# Substitutions in a nanobody designed against Bacteroidales L-threonylcarbamoyladenylate synthase

Target, L-threonylcarbamoyladenylate synthase: MFNAAEMSMQDDIEAAVSVLRGGGVILYPTDTVWGLGCDACNDYAVAHIFDIKRRPSAKSMLLLVSGMEMVSRHVASVPDAARSILADAKRPTTIIYDSVRSISPLLFAEDGSVGIRIPDYHFCAELCRLLGKPIVSTSANISGHPAPAAFAQIDRQIIDAADYVCETGRAGRPQMQPSDIIKVSADGTVTNIRVFDSGLDQRPKG

Starting nanobody (numbered sequentially, not by an antibody scheme): QVQLVETGGGLVQPGGSLRLSCTASGFTFSEYQMTWYRQAPGKQRELVAVIKANGNYKNYTDSVRGRFTISRDNTKNMVYLQMNSLKPEDTAVYYCNVPPSNSWGQGTQVTVSS

Modelled complex:
Amino acid sequence: MFNAAEMSMQDDIEAAVSVLRGGGVILYPTDTVWGLGCDACNDYAVAHIFDIKRRPSAKSMLLLVSGMEMVSRHVASVPDAARSILADAKRPTTIIYDSVRSISPLLFAEDGSVGIRIPDYHFCAELCRLLGKPIVSTSANISGHPAPAAFAQIDRQIIDAADYVCETGRAGRPQMQPSDIIKVSADGTVTNIRVFDSGLDQRPKG
Amino acid sequence: QVQLVETGGGLVQPGGSLRLSCTASGFTFSEYQMTWYRQAPGKQRELVAVIKANGNYKNYTDSVRGRFTISRDNTKNMVYLQMNSLKPEDTAVYYCNVPPSNSWGQGTQVTVSS
Repeated sequence: MFNAAEMSMQDDIEAAVSVLRGGGVILYPTDTVWGLGCDACNDYAVAHIFDIKRRPSAKSMLLLVSGMEMVSRHVASVPDAARSILADAKRPTTIIYDSVRSISPLLFAEDGSVGIRIPDYHFCAELCRLLGKPIVSTSANISGHPAPAAFAQIDRQIIDAADYVCETGRAGRPQMQPSDIIKVSADGTVTNIRVFDSGLDQRPKG
Repeated sequence: QVQLVETGGGLVQPGGSLRLSCTASGFTFSEYQMTWYRQAPGKQRELVAVIKANGNYKNYTDSVRGRFTISRDNTKNMVYLQMNSLKPEDTAVYYCNVPPSNSWGQGTQVTVSS
């Protein structure tokens, strides 16, 4: 029996990973917003997330990975431009890749691409590292409902549907801005899909 | 309510071909990707093929790649699976499905035997 007040972050991570390994769905904090996630290589788990969200399956979901080594295992040829963008990134950055492999076929976008992000957040990095596979990341809401800004705003229906609800980060952690999204085609072409200015650089600032 | 009706199964010899069809209703068909699954005796149901909503992207499990072709007709709410160069290991009940739906039809039996 766990006492939630005494559960460490590491205990929380290990419990979540155990659920992920079993094909379950977790509700977990990220470096952007709270997410629903599962093992990206498990077709049943992926289908379950679509069901929970009532999501038209025409839309893809984002993947979290532990680092560039995991990216290289799942992207047939990582463009040099993608490596440069990530090395210089100042914000959470999702790269959309053309040649993703070894994940559930349910996760591809309409053009066959997949968005992948390396989270700058220890909790998520450890989840991915211990699982050894990409983790699905999608916002913690029913499709068409507003994305919750904090744990307290997550619909009870979503909480009840998750097989594990992480304890870490519930205490009102401020919602981070969504990630930047940059498509890098296999030929090296870079397309900014969504890029936010830093708050310090925006005009007008005053 | 989602309803899915599979047809086109049968008995064929190895190397033969079959074309499966699936009629879908109860949802806006053109907004959803469609899938084929199969279940061999004593095994778990497995994903076979996926086609995106507009039909422009298709993907397959490795064991059928190059032999099976998934397609769709959004005007008729139909999804198809053309199965060529069939092997005994393709013997299974074949189901279409629409994620996020957990509704399954009866499926259609495909038997590949000499």

All structures and binding effects described here are computed predictions, not experimental measurements.

## 1. P100E

Binder P100, in CDR3, rests against target F50, D51 and R54. Predicted affinity increases with glutamate. E100 keeps the F50 and R54 contacts, while binder L47 gains target L106 and binder Q33 loses target S57. No salt bridge appears, so the benefit may come from relieving proline's backbone constraint. P100E is carried forward.

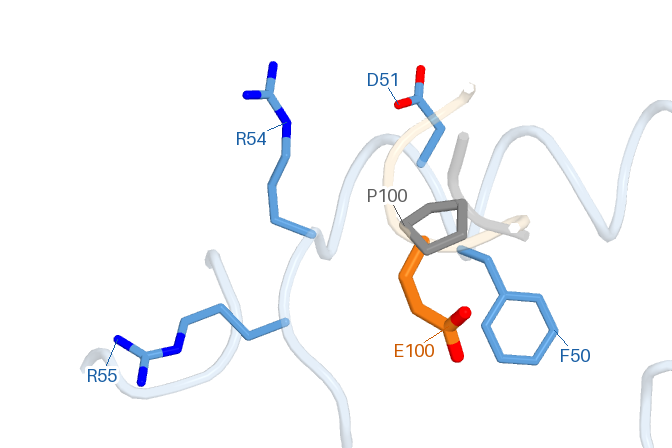
P100E beside target F50, D51, R54 and R55, with the old side chain gray, the new one orange and target residues blue. These views use one predicted model apiece and draw its polar contacts as dashes; the text goes by what most predictions agree on, which may be fewer bonds.

## 2. Y32G + E100R

Binder Y32, in CDR1, contacts target P56, and binder E100 contacts target F50 and R54. The pair is predicted to destabilize the complex severely. The mutant cannot be placed reliably on the target. Losing the aromatic ring or bringing a positive charge near target R54 could each be responsible.

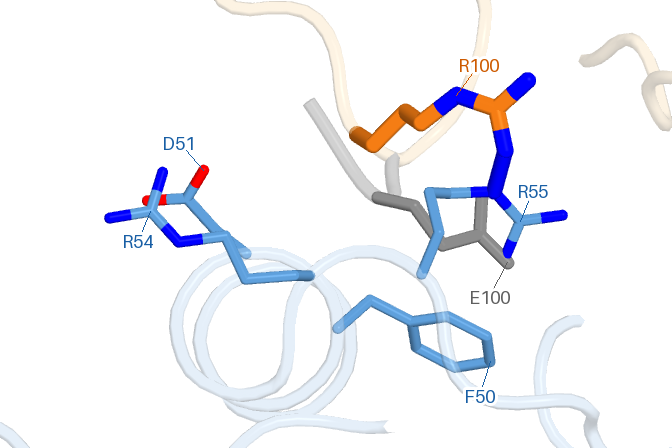
E100R with target F50, D51, R54 and R55.

## 3. Y32H + S101A

Binder Y32 lies against target P56, while S101 in CDR3 only grazes target D51. This mutant is predicted to bind far worse. Its position is again uncertain. Histidine may be a poor substitute for tyrosine, but its effect cannot be separated from that of S101A.

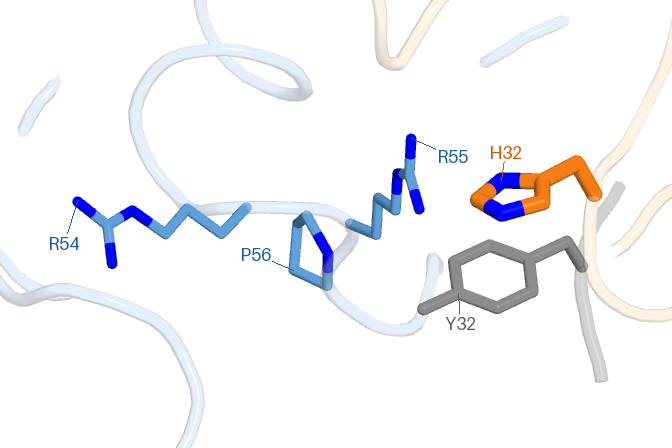
Y32H with target R54, R55 and P56.

## 4. Y32E

Glutamate alone replaces the binder tyrosine that touches target P56. Predicted affinity decreases sharply, and no dependable binding arrangement emerges. This isolates position 32 as sensitive. A flexible carboxylate probably cannot replace the ring's broad surface, even with target arginines nearby.

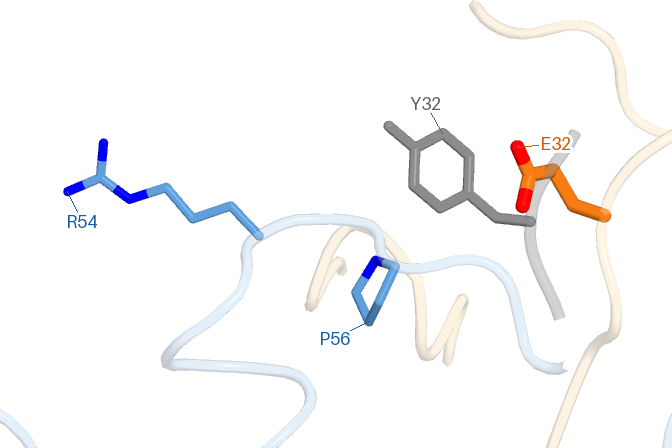
Y32E with target R54 and P56.

## 5. N59Q + P99A

Binder N59, in CDR2, contacts target P105, and P99 in CDR3 contacts target F50. Together the substitutions are predicted to diminish binding. Q59 keeps P105 and also reaches target F108, but A99 has no consistent partner. Loss of the proline ring against F50 is a plausible, though not isolated, cause.

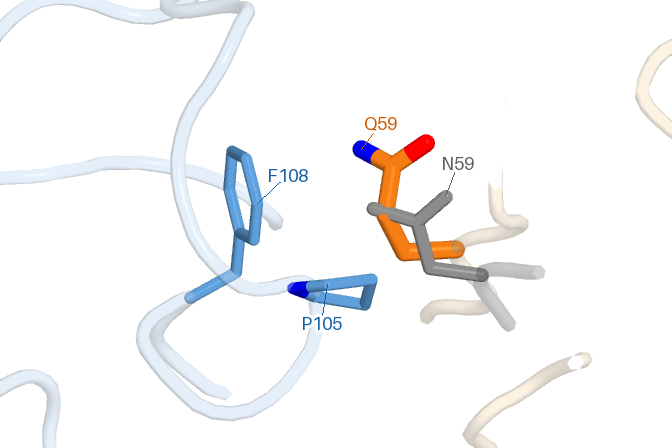
N59Q with target P105 and F108.

## 6. A53P + N54T

In the best design so far, binder A53 and N54 in CDR2 only brush target E110. The pair is predicted to stabilize the complex. P53 stays peripheral, whereas T54 sits against E110 and hydrogen-bonds to it through both backbone and side chain. The hydroxyl suits a carboxylate, and proline may help set the turn, although neither substitution is tested alone. Both are carried forward.

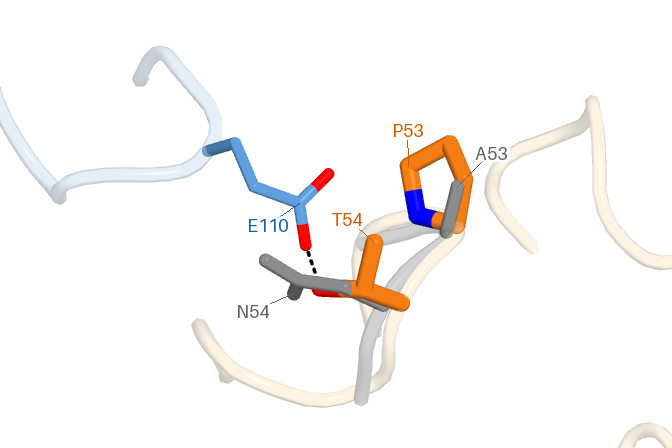
A53P and N54T with target E110.

## 7. E31T + Y57F

Binder E31, in CDR1, is marginally in contact with target P56. Binder Y57, in CDR2, lies against target F108, E110 and G112. Predicted affinity is essentially unchanged. T31 grazes target P56 and S57, and F57 keeps F108 and G112 but loses E110. The hydroxyl at position 57 appears dispensable here, but neither substitution is retained.

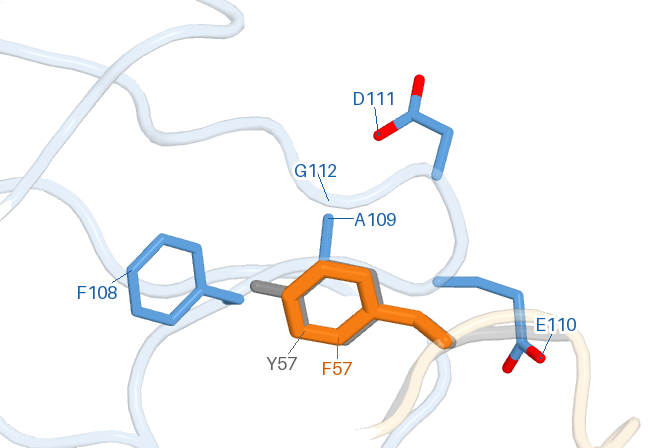
Y57F with target F108, A109, E110, D111 and G112.

## 8. P99I + N102G

In CDR3, binder P99 contacts target F50 and N102 contacts target D51. The mutant is predicted to bind worse. I99 touches target F50 and L106, while G102 disengages. Binder P53 and E100 also pick up target A58 and R55, respectively. These additions apparently do not offset the loss of proline's rigidity, the D51 contact, or both.

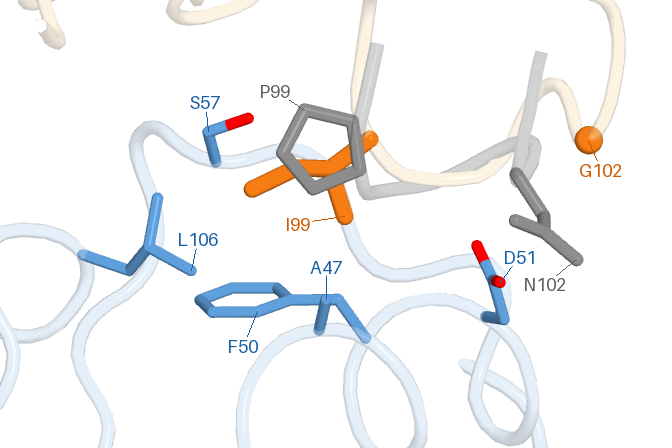
P99I and N102G with target A47, F50, D51, S57 and L106.

## 9. N56G + N59D

In CDR2, binder N56 lightly touches target E110, and N59 rests on target P105. Predicted binding stays about level. The backbones of G56 and binder Y57 now hydrogen-bond to E110, and D59 preserves the P105 contact. The added bonds bring no net predicted gain, perhaps because glycine also loosens the loop. The pair is not kept.

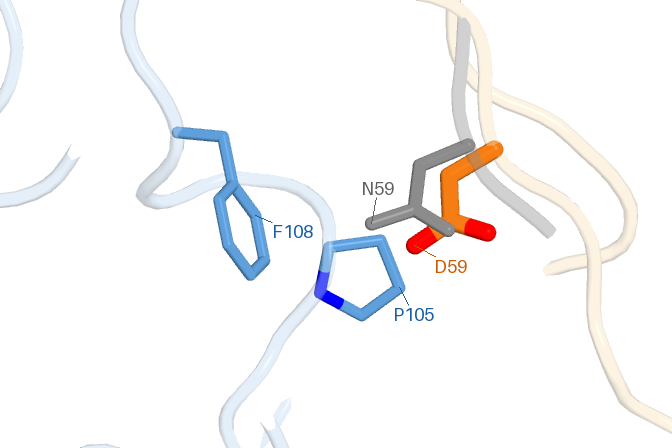
N59D with target P105 and F108.

## 10. Y32R + N59Y

Binder Y32 and N59 contact target P56 and P105, respectively. The substitutions leave predicted affinity much the same. R32 only skims P56, and Y59 keeps P105. Binder Q33 and K52 gain hydrogen bonds to the backbone of target L106 and P105, respectively, while binder N102 loses target D51. Arginine may be tolerated at position 32, or the gains elsewhere may mask a cost. The best design so far is unchanged.

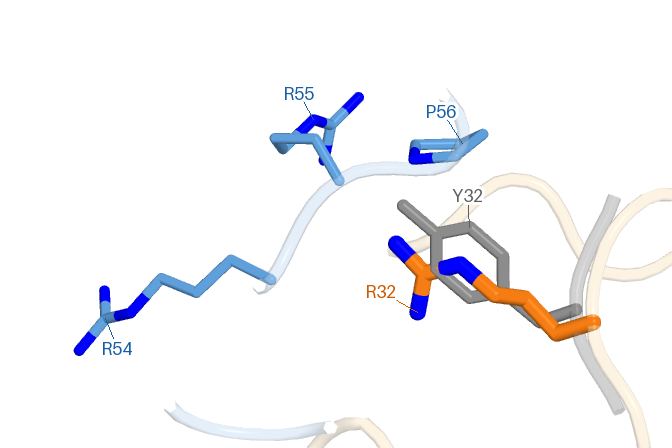
Y32R with target R54, R55 and P56.

## 11. K52G + E100G

Binder K52, in CDR2, hydrogen-bonds to the backbone of target L106 and F108 and touches E110. Binder E100 contacts target F50. Removing both side chains is predicted to boost binding.

G52 retains only a faint contact with E110, but the G100 backbone hydrogen-bonds to target D51 and to the backbone of R55. Binder Y32 moves from target P56 to R55, Q33 bonds to the target L106 backbone, and framework Q44 meets target Y44. Binder V50 and Y57 lose target L106 and G112, respectively. Glycine probably lets the CDR3 backbone approach more closely, though the share due to K52G is unknown. Both substitutions are carried forward.

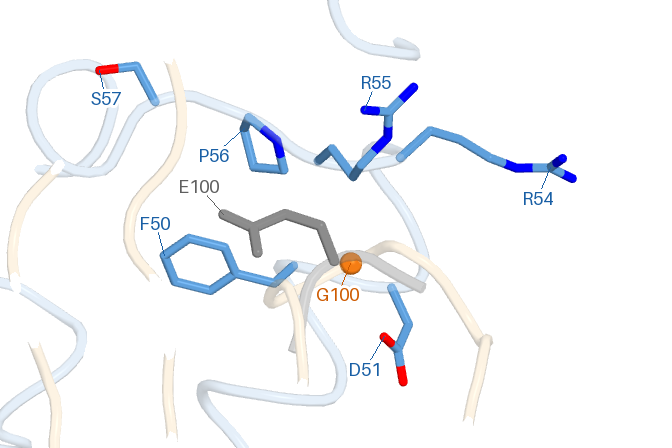
E100G with target F50, D51, R54, R55, P56 and S57.

## 12. G100H + N102Q

Binder G100 makes backbone hydrogen bonds with target D51 and R55, and binder N102 touches D51. Predicted affinity decreases. H100 trades those bonds for contact with target R54, while Q102 stays on D51. Binder Y32 returns to target P56, and V98 loses target R55. A side chain at position 100 seems to prevent the close backbone fit, although N102Q may contribute.

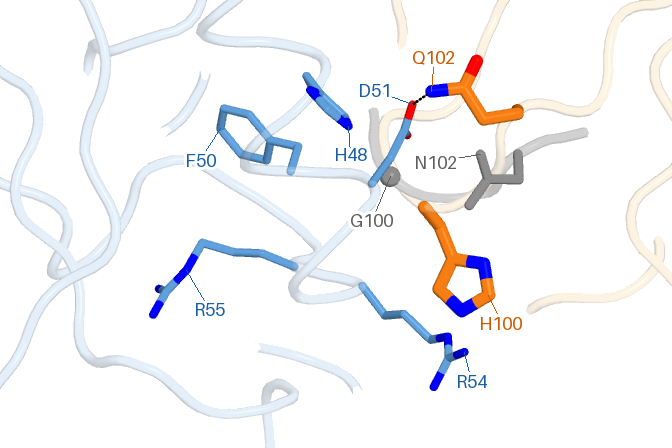
G100H and N102Q with target H48, F50, D51, R54 and R55.

## 13. Y32W + N102K

Binder Y32 now lies against target R55, and N102 against target D51. The pair is predicted to destabilize the complex strongly. W32 keeps R55 and K102 forms a salt bridge with D51, yet binder G100 loses its bond to R55 and S101 loses contact with that residue. One or both larger side chains may displace CDR3, at a cost the salt bridge does not repay.

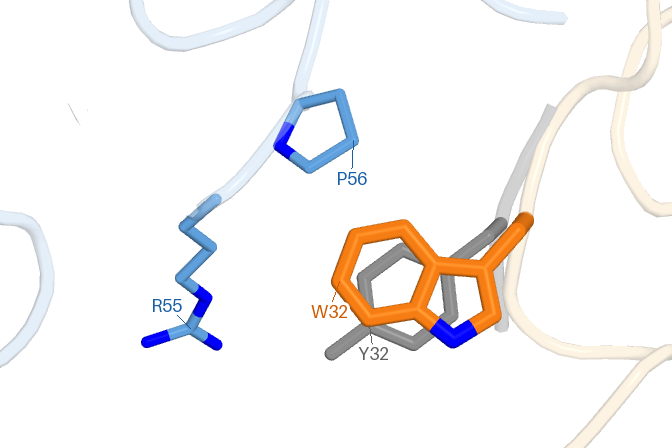
Y32W with target R55 and P56.

## 14. Y57P

Binder Y57 contacts target F108 and E110, hydrogen-bonds to the target P105 backbone, and bonds to E110 through its own backbone. With proline, the mutant is predicted to bind much worse. P57 touches only target A109 and E110, and binder T54 and N56 also lose their backbone bonds to E110. Unlike phenylalanine, proline lacks both an aromatic ring and a backbone NH, so it probably disrupts the whole CDR2 turn.

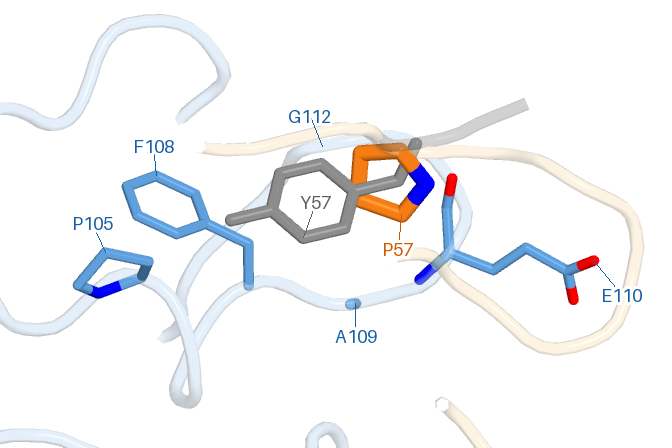
Y57P with target P105, F108, A109, E110 and G112.

## 15. T54E + S101I

Binder T54 hydrogen-bonds to target E110, and binder S101 contacts target R55. There is no appreciable change in predicted affinity. E54 keeps the backbone bond but loses the side-chain bond and puts a like charge near E110. I101 only brushes target D51. Binder Q33 gains a backbone bond with target P56 and contact with S57, which may compensate. Neither substitution is kept.

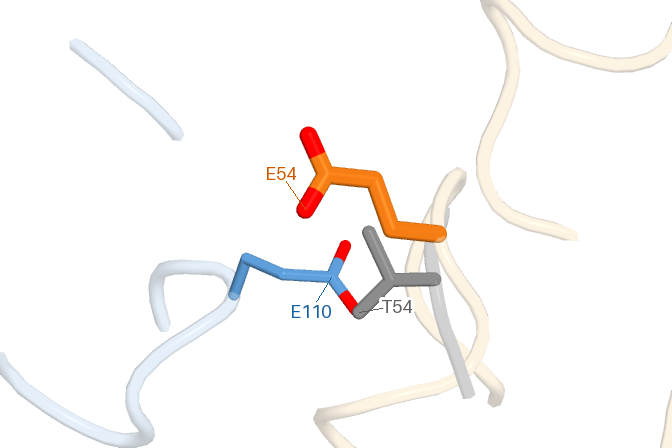
T54E with target E110.

## 16. Q33V + T54E

Binder Q33, in CDR1, hydrogen-bonds to the target L106 backbone, and T54 bonds to target E110. These substitutions are predicted to diminish binding greatly. The binder shifts, V33 has no lasting target contact, and E54 again places its charge near E110. Binder V98 and G100 lose their interactions with target R55. Because T54E is tolerated alongside S101I, Q33V is the likelier cause.

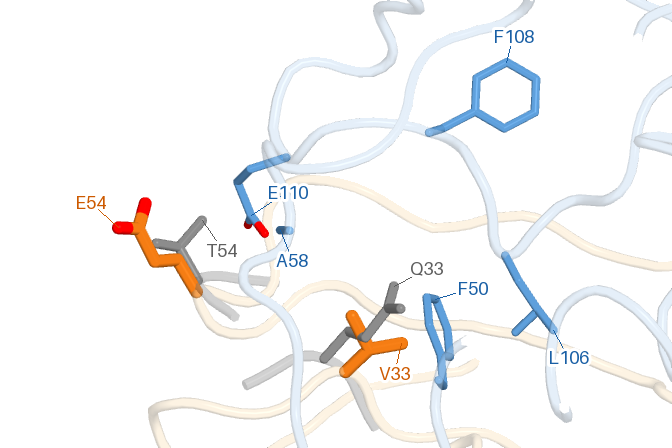
Q33V and T54E with target F50, A58, L106, F108 and E110.

## 17. Q33V + S101Q

Binder Q33 bonds to the target L106 backbone, while S101 rests against target R55. Predicted affinity decreases steeply. V33 contacts target S57 and makes a backbone bond with P56, but cannot replace the bond to L106. Q101 only grazes target D51, and binder V98 and G100 again lose R55. The substitution shared with the previous mutant suggests that glutamine's reach and polar tip matter, although Q33V is never tested alone.

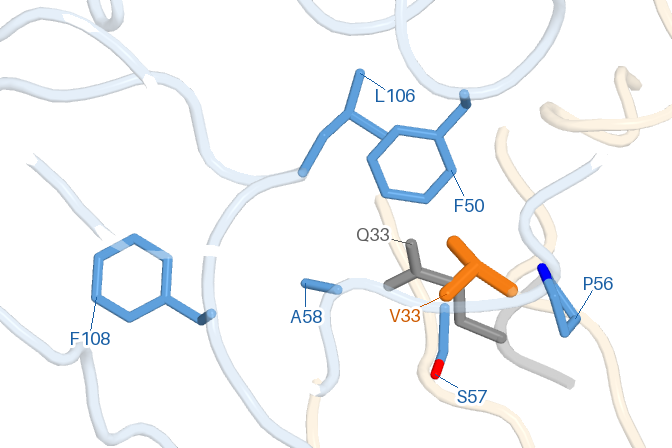
Q33V with target F50, P56, S57, A58, L106 and F108.

## 18. G100P

The starting proline replaces binder G100, whose backbone bonds to target D51 and R55. This is predicted to destabilize the complex. P100 touches target D51 and R54 but makes neither hydrogen bond, and binder Y32 and V98 lose R55. This single substitution supports a direct role for glycine, probably through its small size and backbone freedom.

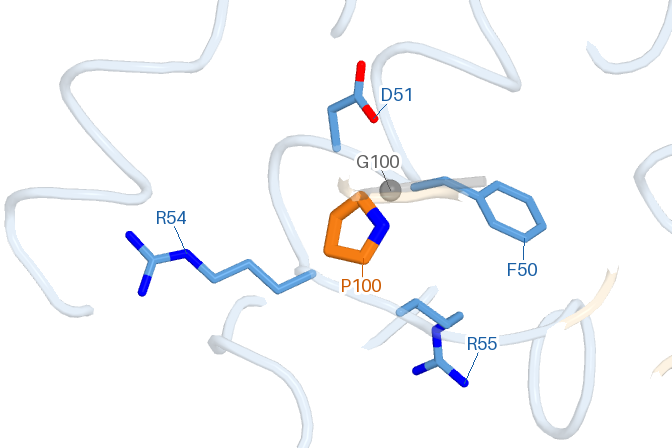
G100P with target F50, D51, R54 and R55.

## Final design and target preferences

The best design overall is mutant 11, which differs from the start by K52G + A53P + N54T + P100G. It is predicted to bind far better than the starting nanobody, and its interface is modelled with confidence.

Final sequence: QVQLVETGGGLVQPGGSLRLSCTASGFTFSEYQMTWYRQAPGKQRELVAVIGPTGNYKNYTDSVRGRFTISRDNTKNMVYLQMNSLKPEDTAVYYCNVPGSNSWGQGTQVTVSS

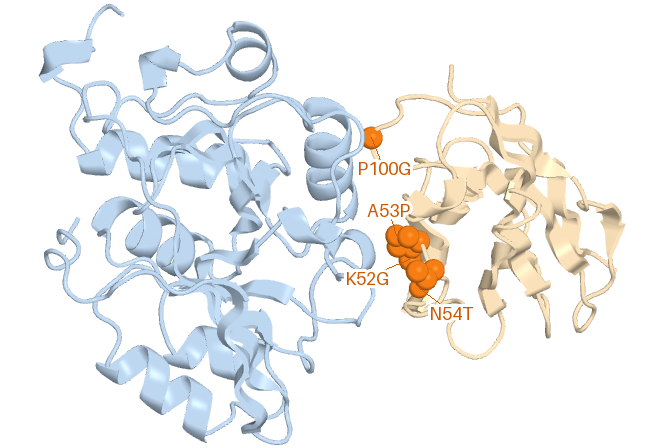
The final complex, with the target pale blue, the binder pale orange and side chains that differ from the start as orange spheres.

At target D51 and R55, the predictions favor a close approach by the CDR3 backbone, with glycine at binder position 100. They also favor keeping binder P99 against target F50 and N102 against D51, although both are changed only in pairs. In CDR1, the preferred residues are Y32 against target R55 and Q33 reaching the target L106 backbone.

At the target loop bearing F108 and E110, the predictions favor the CDR2 combination of G52, P53 and T54, with an aromatic residue at binder position 57 and backbone groups free to bond to E110. Binder positions 31, 54, 56, 59 and 101 appear more tolerant. The unvaried binder residues Q44, R45, L47 and V50 complete the interface against target D43, Y44, P105 and L106.

The clearest binder substitutions to avoid are glutamate at position 32 and proline at 57 or 100. Paired mutants also argue against valine at 33, glycine, histidine or tryptophan at 32, and bulky residues at 100 or 102. Added contacts, even a salt bridge, are not predicted to help when the backbone bonds to target R55 or E110 are lost.